# Changes to a minibinder against a DUF192 domain-containing protein

The target is a DUF192 domain-containing protein from Bdellovibrionota.

Target sequence: MNKFMPQIWLKLTLFLVFSSFYGCQDETIKSQSTSPIDEPTFKQLRAGVKNDPLDSVRRFNIAHPSGRLIKTVLLYSVKEHEVGLSGTKDHEFDDNEGALFWYDAVGLRRFWMPDTYFNLDLVFLDSELRVIDVDKDLEAHPGREEPPAIKFSKSVRARHVLEIKSASDFASAIKVGDQLKVLSPLNLSQIESKIHQMR

Starting binder sequence: MKKLSKEELAEIIKKYLEEFKKQETTESKEEVTQELIKELREKGPKDLDEEELEDLLAVSGSGPGAEERAFKRLEKYLLKRR

Structure prediction before any mutation:
Amino acid sequence: MNKFMPQIWLKLTLFLVFSSFYGCQDETIKSQSTSPIDEPTFKQLRAGVKNDPLDSVRRFNIAHPSGRLIKTVLLYSVKEHEVGLSGTKDHEFDDNEGALFWYDAVGLRRFWMPDTYFNLDLVFLDSELRVIDVDKDLEAHPGREEPPAIKFSKSVRARHVLEIKSASDFASAIKVGDQLKVLSPLNLSQIESKIHQMR
Amino acid sequence: MKKLSKEELAEIIKKYLEEFKKQETTESKEEVTQELIKELREKGPKDLDEEELEDLLAVSGSGPGAEERAFKRLEKYLLKRR
């Protein structure tokens, strides 16, 4: 009696339940996010991404009073900030390049920098790009393994933060109080306006 | 005045870490931070320094996992002071 049906019933019952719940679970479990691939790297942002809402303000030069220049990539979103320069190899980032972490308001800025491959200076900036503090020679931390412990930077109340290679001539020239200048078809006020409009 | 238990603190930390990770802007992350500070003041030690709490929770820049680390440091700090 039960021998004729156990295999058929078990397979049919398991198949129906499995198909219904597995389909729903598969959508919620496996495909919840493609987050590592969805986040643009620094290199991708520098090269240009498709349909970038910030394309007109993504890349510009900054001049130091000494006449030194740095080519910057503006990082705005939380996800762009989280990626930052992580994963960027030493040969992929030049001494004349910078990552500009752009924020909408003044706040406490403290950086945690795993998966970094060169030493960085952090230049803390007010809303007018005046240097208000510098954290110099933050050590690279290849990968994410501890020990050694991944250290945080000092905490500074600032509007923006510029990351540059510690070995750069630009970094060696930076002093607290220096006024940095945007070199772009757009001035700083126009950059602010474009970012605000994108919100 | 009731002390936060270790378990109650862990639940608060988990709640706000999850909410913090959902935010897509720096402004909304700061709002979650202020909500957390408010809840800690209501349920925890009354003499908490808001600037010190904000400093412990400050998370900017590169590197996935910084949020979890900041909240873990906050939890450790609060366990010592509860």

Nothing here was tested at the bench, so all structures and all effects on binding are computed predictions.

## Candidate 1: lysine 29 to glutamate, glutamate 30 to glutamine

With these changes in binder helix 2, predicted binding is weaker. In the starting design, Lys29 rests against target Val78, while Glu30 has no stable partner. The candidate cannot be placed reliably on the target. A new negative charge near target Glu82 may be unfavorable, but the two changes are not separated. The starting design remains the reference.

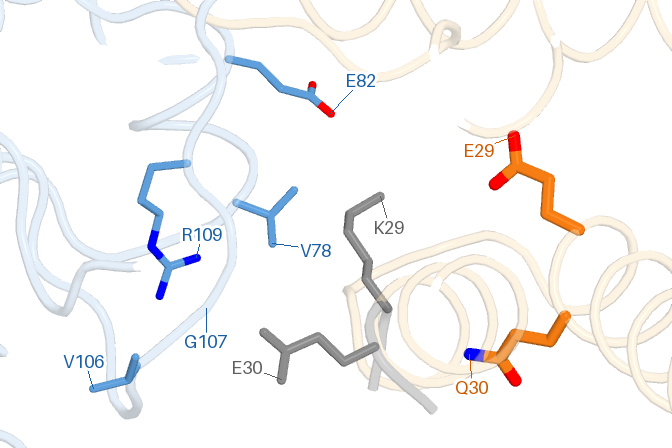
Lysine 29 to glutamate and glutamate 30 to glutamine, overlaid on the earlier pose near target Val78, Glu82 and Arg109, with old side chains gray, new ones orange and target residues blue. Only one of the repeated predictions is pictured each time, with dashes for its possible hydrogen bonds; the text counts only contacts that most of the models share.

## Candidate 2: leucine 56 to methionine

This change in helix 3 is expected to reduce affinity and is dropped. Leu56 makes no lasting contact with the target, and the methionine version has no dependable pose, so the contacts leave the result unexplained.

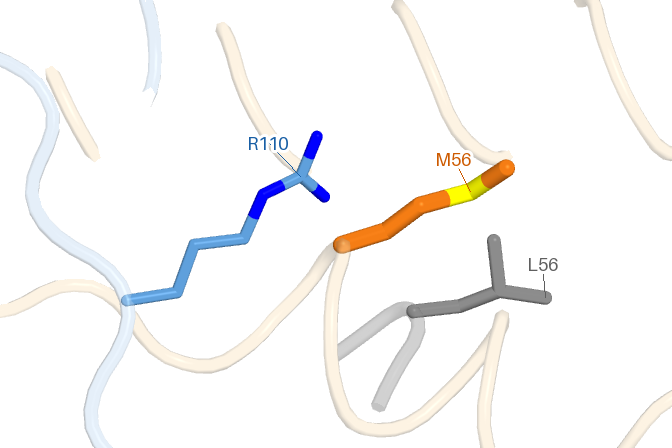
Leucine 56 to methionine, near target Arg110.

## Candidate 3: aspartate 49 to threonine, leucine 56 to methionine, serine 62 to glycine, arginine 69 to tyrosine

Predicted affinity is much higher, and this candidate becomes the reference. In the loop between binder helices 3 and 4, Ser62 only grazes the target, whereas Gly62 forms a backbone hydrogen bond with target His81. Losing the side chain may let the loop settle closer.

In helix 4, Tyr69 keeps the arginine's contacts with target Trp112 and Phe152, aromatic neighbors that plausibly suit a ring. A hydrogen bond replaces the salt bridge to target Glu146. The pose shifts, and binder Glu30 pairs with target Arg109. Thr49 and Met56 hold no stable contacts. No single change can be credited, though Met56 was unfavorable alone.

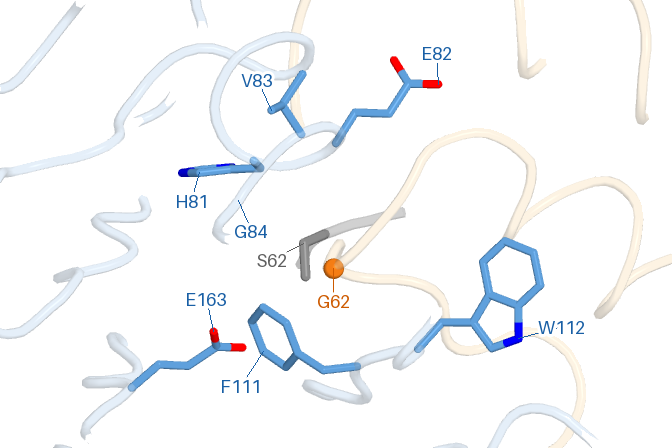
Serine 62 to glycine, with target His81, Glu82, Phe111 and Trp112.

## Candidate 4: glutamate 30 to aspartate, glycine 61 to phenylalanine

The pair is expected to make a far weaker binder, so the reference stands. The shorter Asp30 loses the salt bridge to target Arg109. Phe61 keeps the loop's backbone bond to target Trp112 and adds contacts with target Val83, Phe101, Phe111 and Met113, among others. However, the pose moves and binder Gly62 exchanges its bond to target His81 for one to Trp112. The ring may gain its hydrophobic surroundings at the cost of displacing the loop.

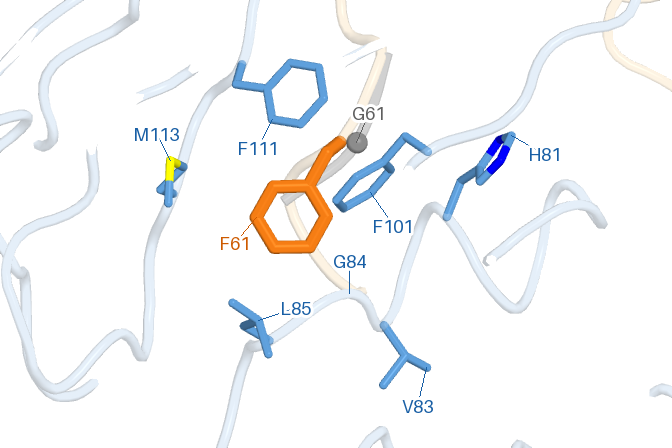
Glycine 61 to phenylalanine, among target Val83, Phe101, Phe111 and Met113.

## Candidate 5: glutamate 54 to threonine, aspartate 55 to tryptophan, serine 60 to asparagine, glycine 61 to valine

By the score, this candidate is far inferior and is discarded. In the reference, helix 3 residues Glu54 and Asp55 form salt bridges with target Arg157 and Arg110, respectively. Binder Ser60 and Gly61 hydrogen-bond to the target backbone at Arg110 and Trp112. No reliable pose emerges after the changes. Removing both charges while enlarging closely fitted loop residues could account for that.

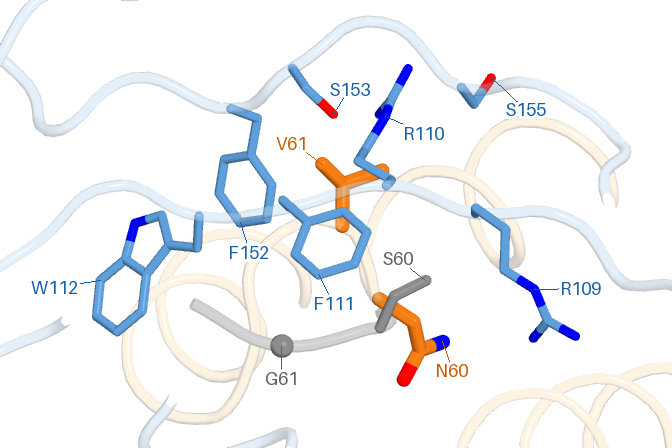
Serine 60 to asparagine and glycine 61 to valine, overlaid on the earlier pose by target Arg110, Phe111 and Trp112.

## Candidate 6: aspartate 55 to glutamate, alanine 58 to threonine

Predicted binding is stronger, and both changes enter the reference. Glu55 gives up the salt bridge to target Arg110 but retains a backbone hydrogen bond to it, and now leans on target Ser155 as well as hydrogen-bonding to it. In the loop, Thr58 keeps alanine's contact with target Leu108 and adds a backbone bond to Arg110. Binder Glu54 also reaches Leu108. A closer fit here seems to outweigh the lost charge pair.

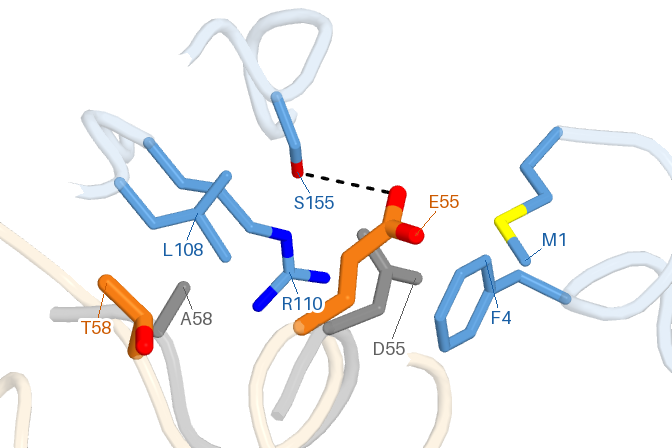
Aspartate 55 to glutamate and alanine 58 to threonine, with the old binder overlaid on the new pose near target Leu108, Arg110 and Ser155.

## Candidate 7: lysine 29 to arginine

This substitution is expected to enhance affinity and is carried forward. Like lysine, Arg29 lies against target Val78, but its longer, forked side chain also forms a salt bridge with target Glu82. That attraction apparently outweighs the nearby positive charge of target Lys79. The pose adjusts, and the backbone of binder Met56 gains a hydrogen bond to target Arg110.

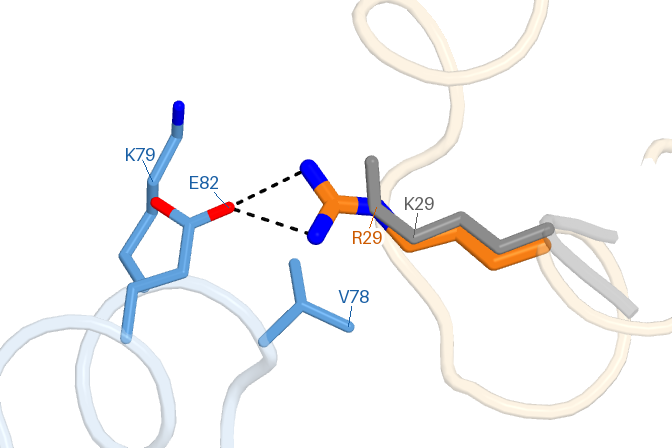
Lysine 29 to arginine, beside target Val78, Lys79 and Glu82.

## Candidate 8: arginine 29 to methionine, threonine 58 to isoleucine, glycine 63 to proline, alanine 66 to serine

Predicted affinity is much lower, leaving the reference unchanged. The pose is too uncertain to read new contacts from. Methionine cannot reproduce Arg29's salt bridge to target Glu82. Proline lacks a backbone NH and stiffens the loop where Gly63 bonds to target Glu82 and Trp112. Either could be costly, as could altering Thr58, which touches target Leu108, or Ala66, which touches Trp112.

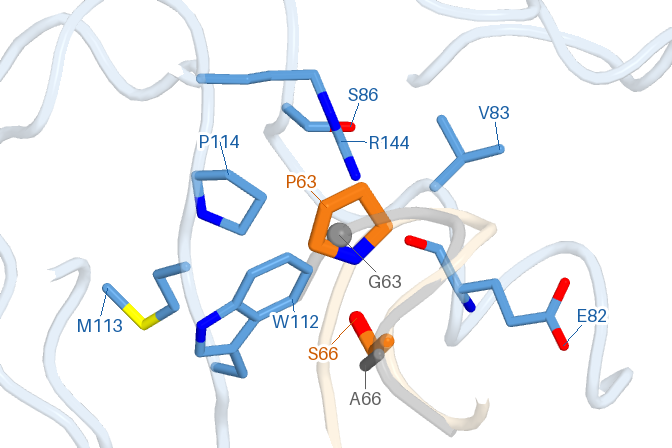
Glycine 63 to proline and alanine 66 to serine, overlaid on the earlier pose near target Glu82, Trp112 and Pro114.

## Candidate 9: glutamate 27 to tyrosine, glycine 62 to phenylalanine

A far weaker binder is expected, and neither change is kept. In helix 2, Glu27 only brushes target Asp104, and Tyr27 finds no partner. Phe62 reaches target Leu85, Phe101, Met113 and Leu120 but loses glycine's backbone bond to target His81. As the pose shifts, binder Met56, Ser60 and Gly61 lose backbone bonds to target Arg110, Tyr103 and Trp112, respectively. Again, a buried ring appears to be poor compensation for a disturbed loop.

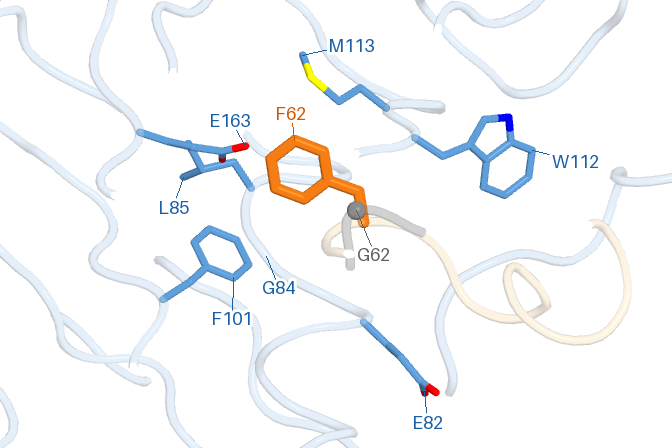
Glycine 62 to phenylalanine, with the old binder overlaid on the new pose among target Leu85, Phe101 and Met113.

## Candidate 10: glutamate 24 to aspartate, glutamate 54 to valine

Here predicted binding is much weaker, and the reference holds. Binder loop position 24 only skims target Val78 with either side chain. Val54 loses the salt bridge to target Arg157 and most of the contact with target Leu108, making it the likelier cause. In the shifted pose binder Glu55 pairs with target Arg110, evidently without making up the loss.

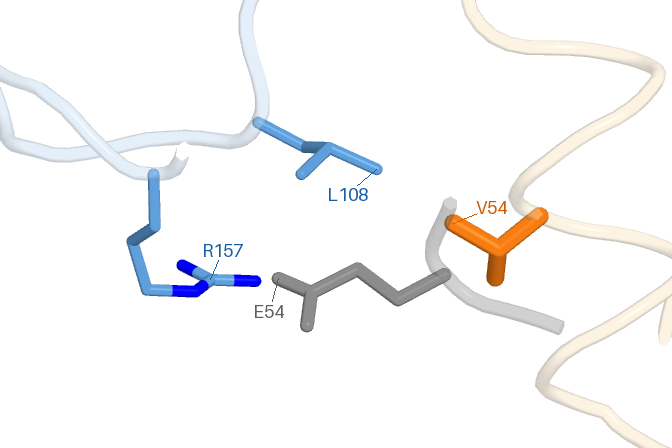
Glutamate 54 to valine, next to target Leu108 and Arg157.

## Candidate 11: glutamate 30 to phenylalanine, glutamate 55 to arginine, glycine 65 to tyrosine, arginine 73 to lysine

This combination is inferior by the score and is set aside. Phe30 loses the salt bridge to target Arg109. Arg55 trades hydrogen bonds with target Arg110 and Ser155 for contact with target Leu108, bringing positive charge to an arginine-rich surface. In helix 4, Lys73 loses arginine's contact with target Phe152. Loop residue Tyr65 reaches target Gln32 and Ser33, which seems insufficient to offset these losses.

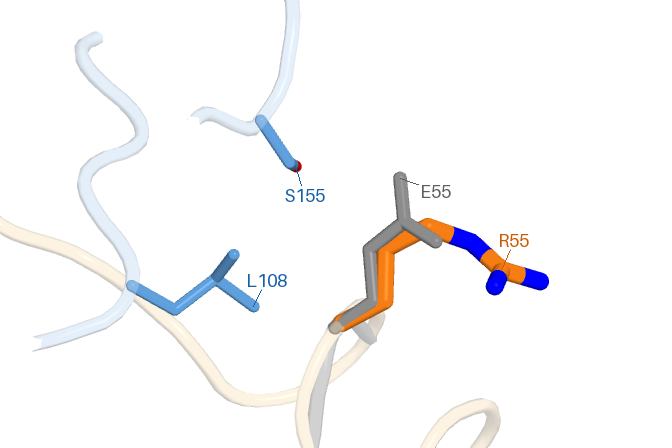
Glutamate 55 to arginine, with the old binder overlaid on the new pose by target Leu108 and Ser155.

## Candidate 12: isoleucine 13 to leucine, alanine 66 to glycine

Predicted affinity is higher, making this the new reference. Position 13, in helix 1, has no stable target contact before or after. Gly66, in helix 4, gives up most of alanine's contact with target Trp112. Meanwhile binder Val59 settles against target Trp112 and Phe152, and binder Gly63 gains a backbone hydrogen bond to Trp112. Removing the methyl group may make room for the loop, though Leu13 could contribute indirectly.

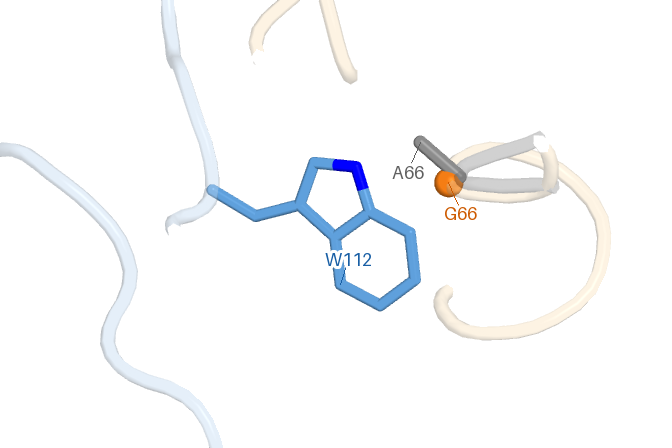
Alanine 66 to glycine, beside target Trp112.

## Candidate 13: valine 59 to arginine, tyrosine 69 to leucine

These changes are expected to reduce affinity sharply and are not adopted. Both new side chains still touch target Trp112, but both lose target Phe152. Leu69 also loses target Ile150 and, having no hydroxyl, the hydrogen bond to target Glu146. Binder Arg73 pairs with Glu146 instead, while Met56 and Thr58 lose their backbone bonds to target Arg110. Poorer coverage of the aromatic patch is a plausible cause.

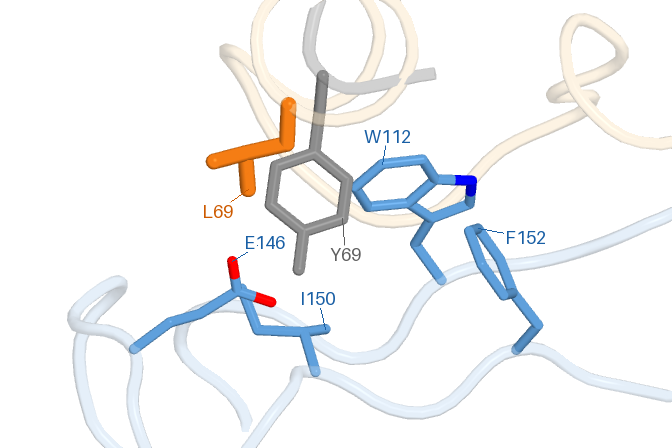
Tyrosine 69 to leucine, with target Trp112, Glu146, Ile150 and Phe152.

## Candidate 14: glutamate 27 to tyrosine

Predicted binding is essentially unchanged, so the reference keeps Glu27. Tyrosine removes a like-charge approach to target Asp104 but makes no lasting contact. This suggests that Phe62 caused the drop in candidate 9, although that was built on an earlier reference.

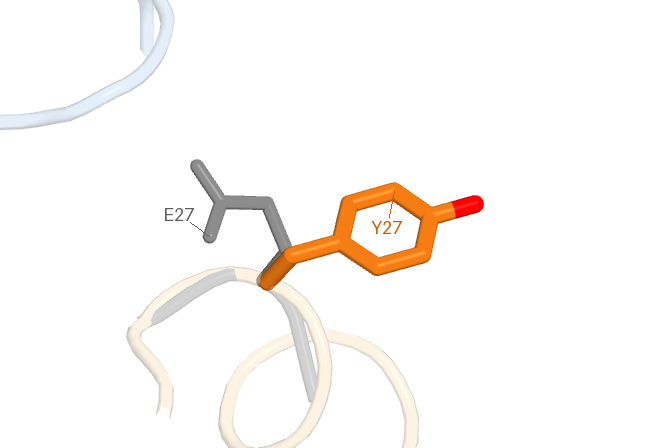
Glutamate 27 to tyrosine, with the old binder overlaid on the new pose and no target residue near enough to draw.

## Candidate 15: glutamate 54 to alanine, glycine 63 to phenylalanine, proline 64 to valine, tyrosine 69 to histidine

The candidate is expected to be a much weaker binder, and the reference stays. Ala54 loses the salt bridge to target Arg157. Phe63 lies against target Trp112 and Pro114 but forfeits the backbone bond to Trp112. Val64 touches target Glu82 and loses proline's backbone bond to target Arg144. His69 preserves the hydrogen bond to target Glu146 but no longer reaches Ile150. The pose shifts, and the cost cannot be assigned to one change.

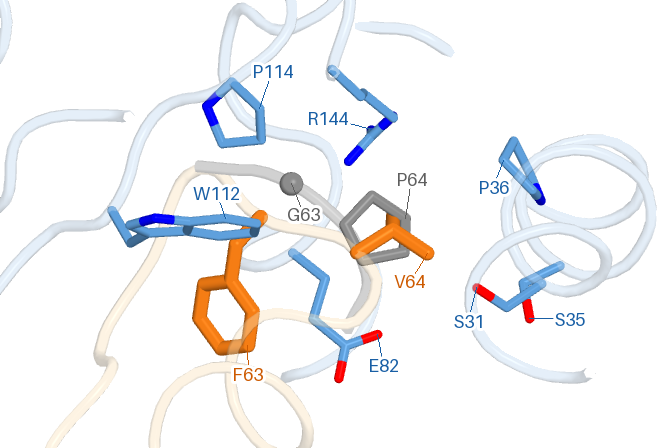
Glycine 63 to phenylalanine and proline 64 to valine, with the old binder overlaid on the new pose near target Glu82, Trp112, Pro114 and Arg144.

## The resulting design

Candidate 12 is the best overall, with a confidently modelled interface and much stronger predicted binding than the start. It carries Leu13, Arg29, Thr49, Glu55, Met56, Thr58, Gly62, Gly66 and Tyr69.

Final binder sequence: MKKLSKEELAEILKKYLEEFKKQETTESREEVTQELIKELREKGPKDLTEEELEEMLTVSGGGPGGEEYAFKRLEKYLLKRR

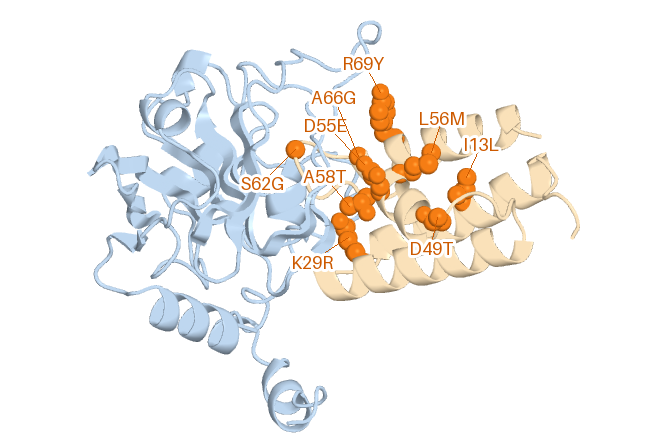
The final complex, with the target pale blue, the binder pale orange and side chains that differ from the start as orange spheres.

## What this target wants from a binder

The predictions favor a slim central loop. Binder Ser60, Gly61, Gly62 and Gly63 hydrogen-bond to the target backbone at Arg110, Trp112, His81 and Glu82, respectively, while Pro64 bonds to target Arg144 and Thr58 rests on target Leu108. Beside the loop, the favored arrangement has Val59 and Tyr69 covering target Trp112 and Phe152, the tyrosine also bonding to Glu146, and glycine at binder position 66.

Around this core, the model prefers arginine at binder position 29 for target Glu82, and glutamates at 30, 54 and 55 for target Arg109, Arg157 and Ser155, respectively. Binder position 27 appears tolerant.

The predictions argue against bulky residues at binder positions 61 to 63, even when they add hydrophobic contacts, against removing the charge at 54, and against smaller replacements for Tyr69. Most of these preferences are inferred from grouped changes, whereas the gain from Arg29 is shown in isolation.